# A Nanobody Interface on Hydroxyacylglutathione Hydrolase

The surface covered by the binder was a set of short strands and adjoining loops on hydroxyacylglutathione hydrolase from Gammaproteobacteria, where hydrophobic side chains lay among polar and charged ones. The binder was a 122-residue nanobody that met this surface with its three variable loops, CDR1, CDR2 and CDR3. All structures and binding effects described here were predicted, and none was measured.

Target sequence: MYQLTTIPALETNYIWLLTNDKQQTVIVDPSTAKPVIDYLSRHSLKPVAILLTHHHDDHTAGVAELVKAYPEILVFGSATIQQKLQLPVHTVHESDKVQLENFDFQVIETPGHTLDHVVYYQAPYLFCGDTLFAGGCGRIFEGTHEQMFNSLKKLYQLPNQTLICCAHEYTLDNFKFALSVLPDDIDLLAQFEKIKELRKDNKITLPTTLELEKRTNLFLRWDDERIQQKLQITDSEQVFSKLRTMKDRF

Starting nanobody sequence: QVQLQESGGGLVQAGGSLRLSCAASGSISSDYLMGWYRQAPGKEREFVATIYRSGSTNYADSVKGRFTISRDNAKNTVYLQMNSLKPEDTAVYYCAVKNPLNLRSVESVDYWGQGTQVTVSS

In silico complex, binder last:
């Protein structure tokens, strides 16, 4: 049995904690260290590893202080992260497994947002950083539209009950874009009302499920006939690419 | 820096037993595994067994039921009890300290011992 915890940080970031029944805790994308250290201390949790999805500062800036506070903590990430941090980082690649006592994550490479982007999957938890969001996907800064499309196709194949533990609170803005494309979509309208209620009270909208994202996230609905007709595009990759371009201009 | 010293290898008849030991100098992270790999002549180095600090174990299929890995955390020492030895167990056995990435992979090993020869005669 695992407990999933979120720690808000910076303007939109979430630091994810996954804790097992032995109080061992994995930290994902620590934007900053202090609130993580405070939480671990207050709950008597034993941090065992940091999982890093990509090299951007808002996902890595807490690592050095966490390693100083917990010198035996293991750090996993891309070779780009290893080079950037100048710390002992265990580099990960497609299909690698991060195997800790009572943890077993599969690594999936998801280039697009950045070239070094990876996600960590231990059913039902998917720590997907800036590749997949609730209602959206990451902007493409280093990769190509083809790379991001193929990366999202990999995640699409995971079980429907997969929990999408992404790194940013972008859900409200993502649904505003989605409704600008499909203003009468029943699934979008229903979910948008729930999201508005949560955000009115500054409440987290995450995790979401892959099942819900397949119904509401336009960046996973590349085969949807209504979207294809709206855009006058039937090729799935071209649908994705057009939606990403439209969102970047929105 | 971690240094590993194996002992307990030797020549034994098929069906016999040997016990390997490996002492580690230095500090090992509590989440690192200790383990054993082996390399027969002309073959690649292969996984034999690993053990967590907690005592949880993993074995290669070829040795499961015949070999037992154990560790003494106070002495930073790992052991491999090898029973019902076969000529195909003949190899240099290497002690390893490794991170938990790709449990069976040689690439995840951070520190290797020098190796100890085990020879099983028919």
């Amino acid at each position: 049995m695992y407990q999933l915890t979120t720690i808000p940080a910076l303007e939109t970031n979430y630091i994810w904690l996954l804790t097992n029944d032995k109080q061992q805790t994995v930290i994902v994308d620590p934007s900053t260290a202090k609130p993580v250290i405070d939480y671990l201390s207050r709950h008597s949790l034993k941090p065992v590893a940091i999982l890093l999805t990509h090299h951007h500062d808002d996902h890595t800036a807490g690592v050095a202080e966490l390693v100083k506070a917990y010198p035996e903590i293991l750090v996993f990430g891309s070779a780009t992260i290893q080079q950037k941090l100048q710390l002992p980082v265990h580099t990960v690649h497609e299909s690698d497994k991060v195997q800790l006592e009572n943890f077993d994550f599969q690594v999936i490479e998801t280039p697009g947002h950045t070239l070094d982007h990876v996600v960590y999957y231990q059913a039902p938890y998917l720590f997907c950083g800036d590749t997949l969001f609730a209602g959206g996907c990451g902007r493409i800064f280093e990769g190509t539209h083809e790379q991001m499309f193929n990366s999202l196709k990999k995640l699409y194949q995971l079980p429907n009950q997969t929990l999408i533990c992404c790194a940013h609170e972008y859900t409200l803005d993502n649904f505003k874009f989605a409704l600008s494309v499909l203003p009468d979509d029943i699934d979008l309208l229903a979910q948008f009302e729930k999201i508005k209620e949560l955000r009115k009270d500054n409440k987290i909208t995450l995790p979401t499920t892959l099942e819900l994202e397949k119904r509401t996230n336009l960046f996973l609905r590349w085969d949807d006939e209504r979207i294809q007709q709206k855009l006058q595009i039937t090729d799935s990759e071209q649908v994705f690419s057009k939606l990403r371009t439209m969102k970047d201009r929105f | 820096q971690v240094q590993l010293q194996e002992s307990g290898g030797g020549l034994v008849q098929a069906g016999g037993s040997l016990r390997l030991s490996c002492a580690a100098s230095g500090s090992i992270s509590s989440d690192y595994l200790m383990g054993w790999y082996r390399q027969a002549p002309g073959k690649e180095r292969e996984f034999v067994a690993t053990i967590y600090r907690s005592g949880s174990t993993n074995y290669a299929d070829s040795v499961k039921g015949r070999f037992t890995i154990s560790r003494d955390n106070a002495k930073n020492t790992v052991y491999l009890q090898m029973n019902s030895l076969k000529p195909e167990d003949t190899a240099v056995y290497y002690c390893a300290v490794k991170n938990p990435l790709n449990l069976r992979s040689v690439e995840s090993v951070d520190y290797w011992g020098q190796g100890t020869q085990v020879t099983v005669s028919s």

Residues are numbered sequentially along each chain, without an antibody numbering scheme. Each mutant was made from, and compared with, the best design up to that point, called the current lead.

## CDR3 and the tyrosines of CDR1 and CDR2

The L103I/D110E mutant is worth a look, because it was predicted to improve binding greatly over the starting design. In CDR3, Ile103 kept the backbone hydrogen bond and packing that leucine had made with the target's Gln99. Glu110 just reached the target's His90, whereas the shorter aspartate had no stable partner, and in CDR1 Asp31 came to rest on the target's Leu100. These modest changes did not readily explain so large a gain, and neither substitution could be credited alone. Both were carried forward.

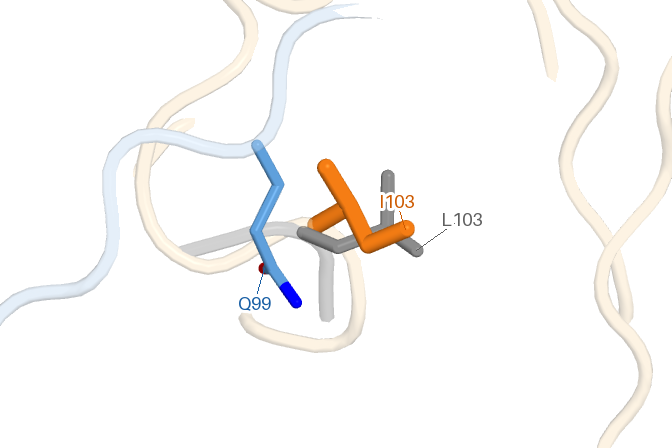
L103I beside the target's Gln99, with the old side chain in gray, the new one in orange and the target in blue. In every panel, a dashed line is a polar contact in that particular model; the discussion ignores those that don't recur across predictions.

Put simply, Y32F with Y52R made the modelled binder stick far less tightly. Tyr32 of CDR1 had lain against the target's Leu74 and His90, hydrogen bonding to the latter. Tyr52 of CDR2 had bonded to the backbone of the target's Gln99 and covered Leu100 and Glu101. Phenylalanine lacks the hydroxyl, and arginine replaces a flat ring with a flexible, charged chain, so either could have been responsible. The mutant could not be placed reliably on the target and was dropped.

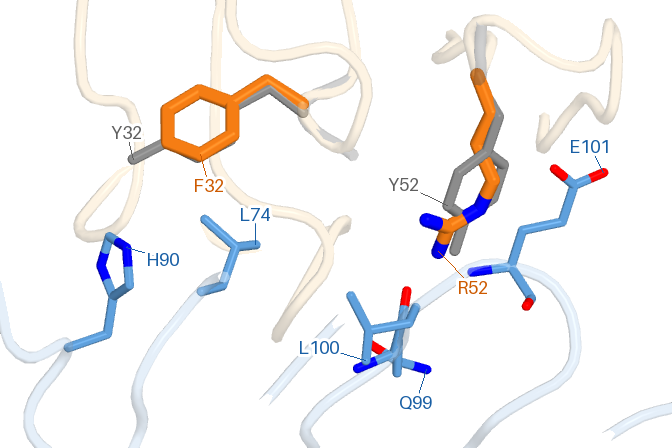
Y52R and Y32F overlaid on the earlier pose, with the target's Leu74, His90, Gln99, Leu100 and Glu101.

## CDR1 at the target's Glu72 loop and CDR3 along its strands

The S29R/N99L mutant showed reduced predicted binding. In CDR1, Ser29 had only grazed the target's Glu72 and Leu74, while Arg29 formed a hydrogen bond to the Glu72 backbone. In CDR3, Leu99 leaned on the target's His90 as asparagine had. However, the binder's Asp31 parted from the target's Val48 and Leu100, and the binder's Pro100 from the target's Phe76. The lost packing may have outweighed the new bond, and neither substitution was kept.

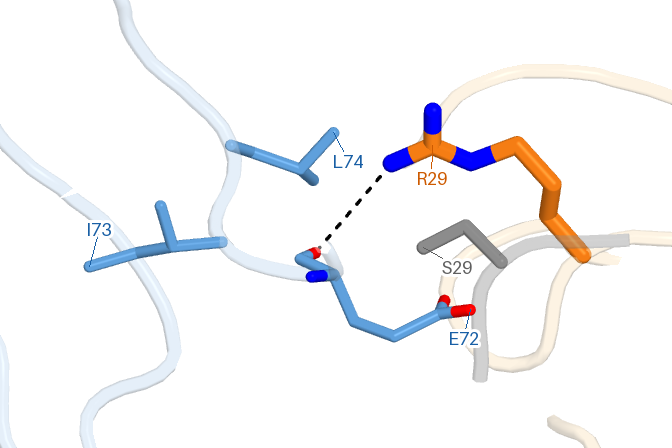
S29R near the target's Glu72, Ile73 and Leu74.

Benchmarked against the current lead, the S29N mutant ranked higher for predicted binding. Asn29 replaced serine's glancing contact with a hydrogen bond to the backbone of the target's Glu72, and the binder's Leu101 gained contact with the target's Asp96. The compact amide probably supplied the reach that serine lacked without disturbing nearby packing. This mutant became the current lead.

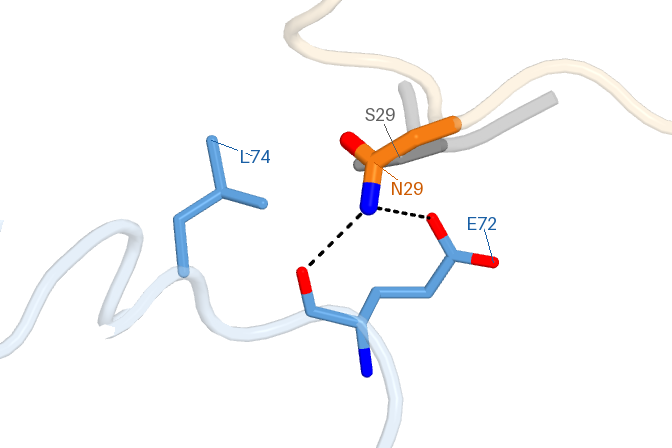
S29N near the target's Glu72 and Leu74.

The L101I/I103V mutant merits a look, because it left predicted binding about where it was. In CDR3, Ile101 stayed against the target's Asp96 but exchanged leucine's contacts with Val92 and Val98 for Phe76 and His90. Val103 held the target's Gln99 just as isoleucine had, and the binder's Tyr32 gained a hydrogen bond to the target's His90. Both positions appeared to tolerate a similar aliphatic side chain. The current lead was retained.

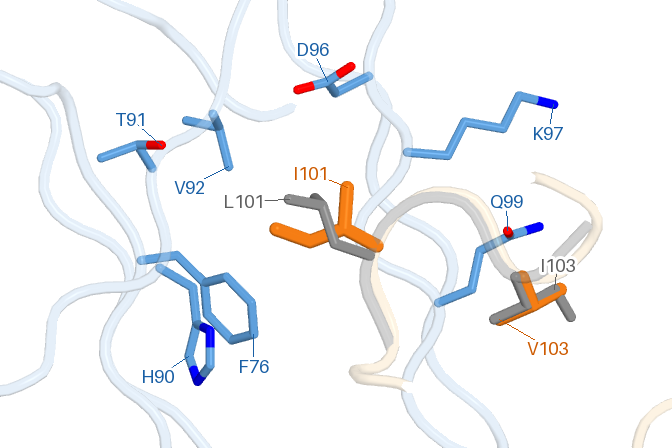
L101I and I103V among the target's Phe76, His90, Val92, Asp96 and Gln99.

In short, D31L was predicted to make the binder stick less tightly. Asp31 of CDR1 had rested on the target's Val48 and Leu100, which might seem natural partners for leucine, yet Leu31 found no lasting contact. The binder's Asn29 shifted its hydrogen bond from the backbone of the target's Glu72 to that of Pro71. The binder's Ser30 also lost its backbone bond to Glu72, and its Asn99 left the target's His90. New packing by the binder's Ile28 and Tyr32 apparently did not compensate, suggesting that residue 31 helped to position the loop. The substitution was discarded.

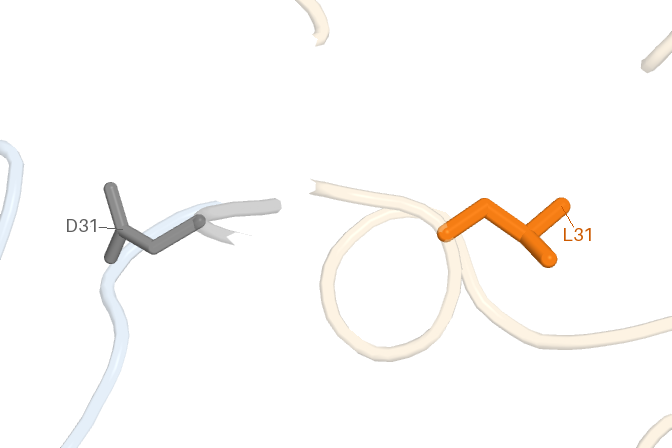
D31L, with the old binder overlaid on the new pose.

## CDR1 and CDR2 around the target's Leu100 and Glu101

The Y32I/Y52F mutant showed sharply reduced binding in the prediction. Isoleucine removed the binder's ring that had touched the target's Leu74. Phenylalanine preserved the ring that had covered the target's Leu100 and Glu101, but lacked a hydroxyl to offer the Gln99 backbone. No trustworthy complex emerged, so the two effects could not be separated. The current lead kept both tyrosines.

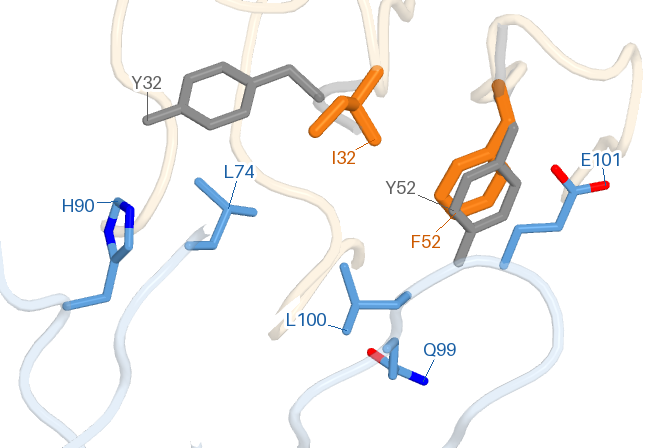
Y52F and Y32I overlaid on the earlier pose, with the target's Leu74, His90, Gln99, Leu100 and Glu101.

Compared with the current lead, the D31N/S54R mutant ranked higher for computed binding. Asn31 stayed on the target's Val48, traded Leu100 for Leu74 and bonded to the Glu72 backbone. Unlike aspartate, its amide can donate a hydrogen bond and brings no negative charge toward that glutamate. In CDR2, Ser54 had hydrogen bonded to the target's Glu101, while Arg54 lay against that residue and bonded to it through its own backbone, despite the like charge of the target's Lys46 nearby.

The binder's Ser56 also gained a backbone bond to Glu101, and its Asn29 and Tyr52 added packing against the target's Glu72 and Gln99, respectively. Either substitution may have driven the improvement, and both entered the current lead.

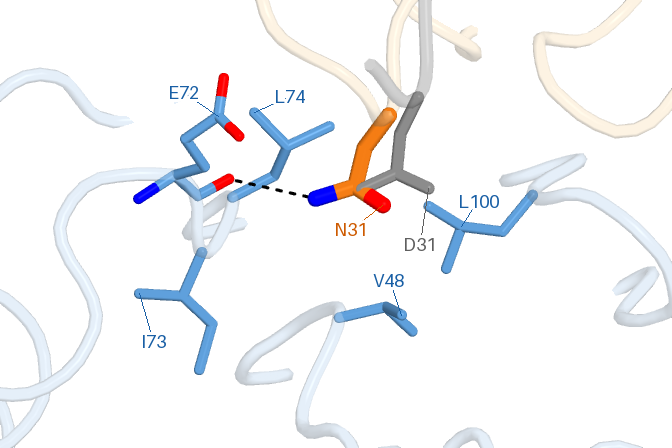
D31N among the target's Val48, Glu72, Ile73, Leu74 and Leu100.

The S30K/Y52D mutant deserves attention, because it severely impaired predicted binding. The binder's Ser30 had bonded to the target's Glu72 through backbone and side chain, while its Tyr52 had spanned the target's Gln99, Leu100 and Glu101. Lysine may have been too long for serine's place, and aspartate both removed the ring and brought a negative charge toward Glu101. These explanations remained tentative, as the mutant had no dependable placement. It was set aside.

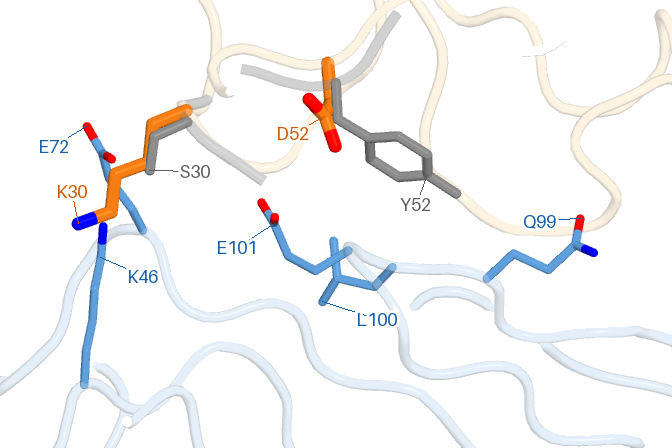
Y52D and S30K with the target's Lys46, Glu72, Gln99, Leu100 and Glu101.

## The loops bearing the target's His90, Glu72 and Glu101

Put simply, N99R left the modelled binder sticking much as before. In CDR3, Arg99 leaned on the target's His90, as asparagine and leucine had, so that contact seemed to depend little on side-chain chemistry. The binder's Pro100 lost touch with the target's Phe76 at no evident cost. The current lead kept its asparagine.

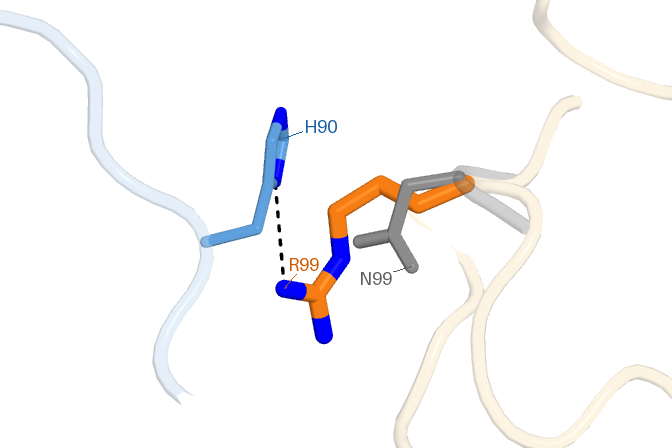
N99R beside the target's His90.

The N29S/R54I mutant showed much weaker predicted binding. Ser29 gave up asparagine's hold on the target's Glu72, and Ile54 lay against the target's Val48 and Glu72 instead of Glu101. The whole binder shifted, so that its Ser30 lost its bonds to Glu72 and its Asn31 left Val48. Fresh contacts, including a backbone bond between the binder's Thr57 and the target's Glu101, apparently fell short of replacing them. Neither substitution was carried forward.

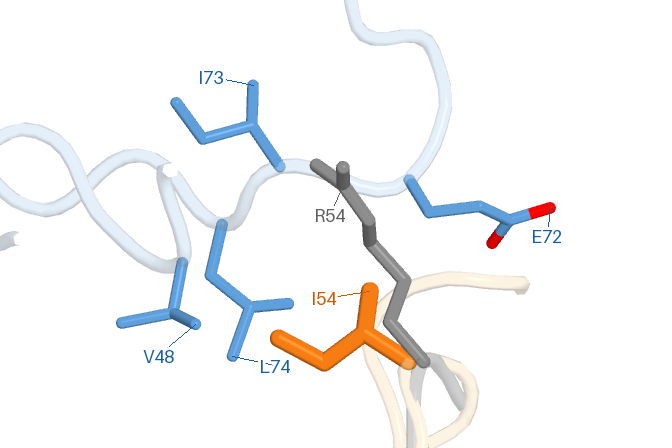
R54I with the target's Val48, Glu72, Ile73 and Leu74, the old binder overlaid on the new pose.

Set against the current lead, the S108D mutant ranked about equally for predicted binding. Neither serine nor aspartate at this CDR3 position made sustained contact with the target, which probably explained why the added charge mattered so little. The current lead was unchanged.

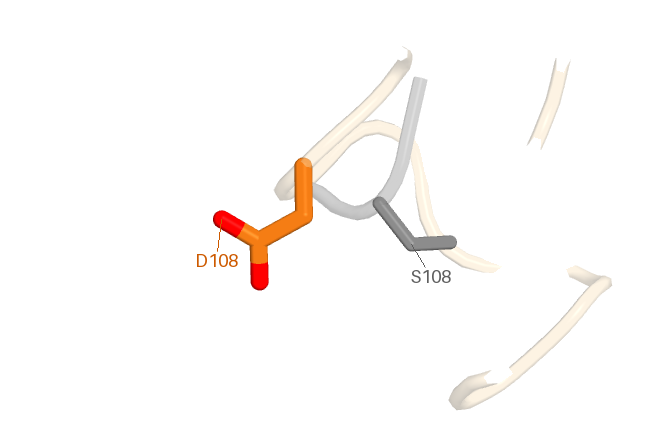
S108D in the nanobody.

## The target's strands and the adjoining Glu72

The N29I/N102K mutant is worth examining, because it was predicted to impair binding greatly. Asn102 of CDR3 had been fastened to a target strand, packing against Asp96 and hydrogen bonding both to that residue and to the Lys97 backbone. Lysine offered a charge complementary to Asp96 but probably could not reproduce the short amide's geometry. Ile29, meanwhile, had no polar side chain to offer the target's Glu72. The mutant's position on the target was uncertain, as was each substitution's share of the loss, and both were dropped.

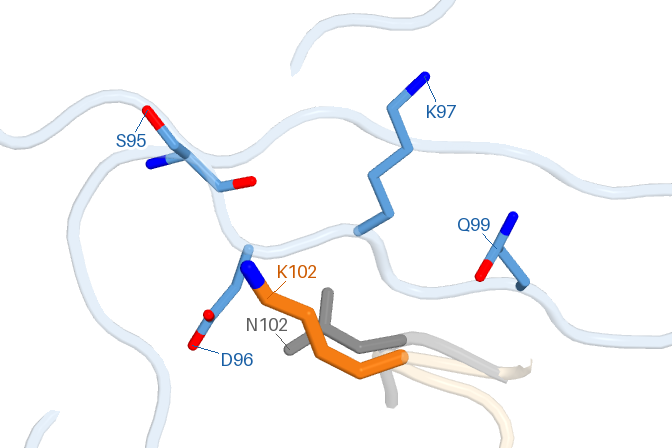
N102K overlaid on the earlier pose, with the target's Ser95, Asp96, Lys97 and Gln99.

In plain terms, N29T was predicted to make the binder stick less tightly. Thr29 merely brushed the target's Glu72 and Leu74, losing the packing and hydrogen bond that asparagine had made at Glu72. Like serine, threonine holds its hydroxyl close to the main chain and probably could not reach far enough. Asn29 stayed in the current lead.

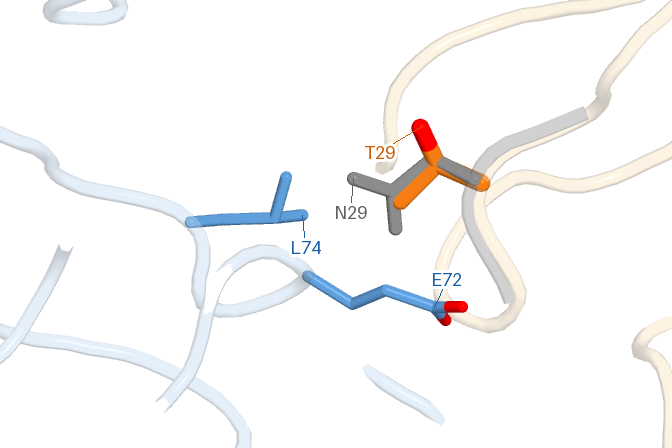
N29T near the target's Glu72 and Leu74.

The Y32T/L101H mutant showed a large fall in computed binding. The binder's Tyr32 had covered the target's Leu74 and His90, and its Leu101 had sat against the target's Phe76. Threonine offered much less surface, and histidine placed a polar ring at a hydrophobic contact. Either might have undermined the packing, but no convincing complex was available to confirm this, and the mutant was not kept.

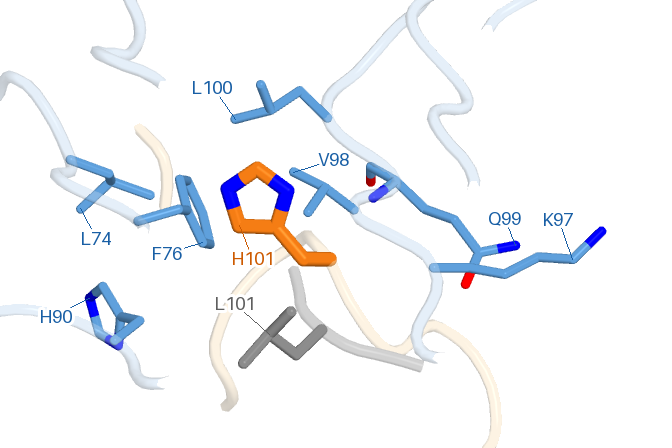
L101H overlaid on the earlier pose, with target residues including Leu74, Phe76, His90, Val98 and Leu100.

## The interface as a whole

The best design combined L103I, D110E, S29N, D31N and S54R. It was predicted to bind far better than the starting nanobody, and its interface was modelled with confidence.

Final nanobody sequence: QVQLQESGGGLVQAGGSLRLSCAASGSINSNYLMGWYRQAPGKEREFVATIYRRGSTNYADSVKGRFTISRDNAKNTVYLQMNSLKPEDTAVYYCAVKNPLNIRSVESVEYWGQGTQVTVSS

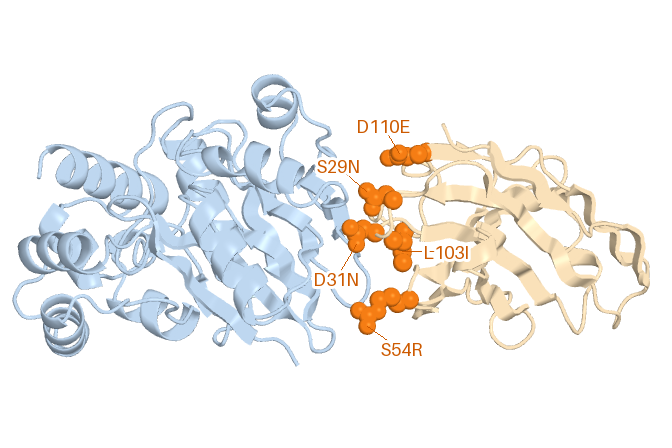
The final complex, with the target in pale blue, the binder in pale orange and side chains that differ from the start as orange spheres.

The predictions favored compact polar side chains in CDR1 facing the target's Glu72, namely Asn29, Ser30 and Asn31. The clearest evidence was at position 29, where asparagine outperformed both serine and threonine. They also favored keeping the binder's Tyr32 over the target's Leu74 and His90, and its Tyr52 across the target's Gln99 to Glu101. Every mutant that replaced either tyrosine fared far worse, although neither was changed alone. The binder's Arg54 and Ser56 completed the hold on Glu101, with arginine's benefit seen only alongside D31N.

In CDR3, the favored arrangement had the backbones of Pro100 and Ile103 bonded to the target's Gln99, Asn102 bonded to the target's Asp96 and Lys97, and an aliphatic residue at binder position 101 near the target's Phe76. Conservative exchanges at binder positions 101 and 103 were tolerated, as were Arg99 and Asp108. The predictions argued against leucine at binder position 31, short hydroxyl side chains at 29 and, on the evidence of paired substitutions only, replacing the binder's Ser30, Arg54, Asn102 or either interface tyrosine.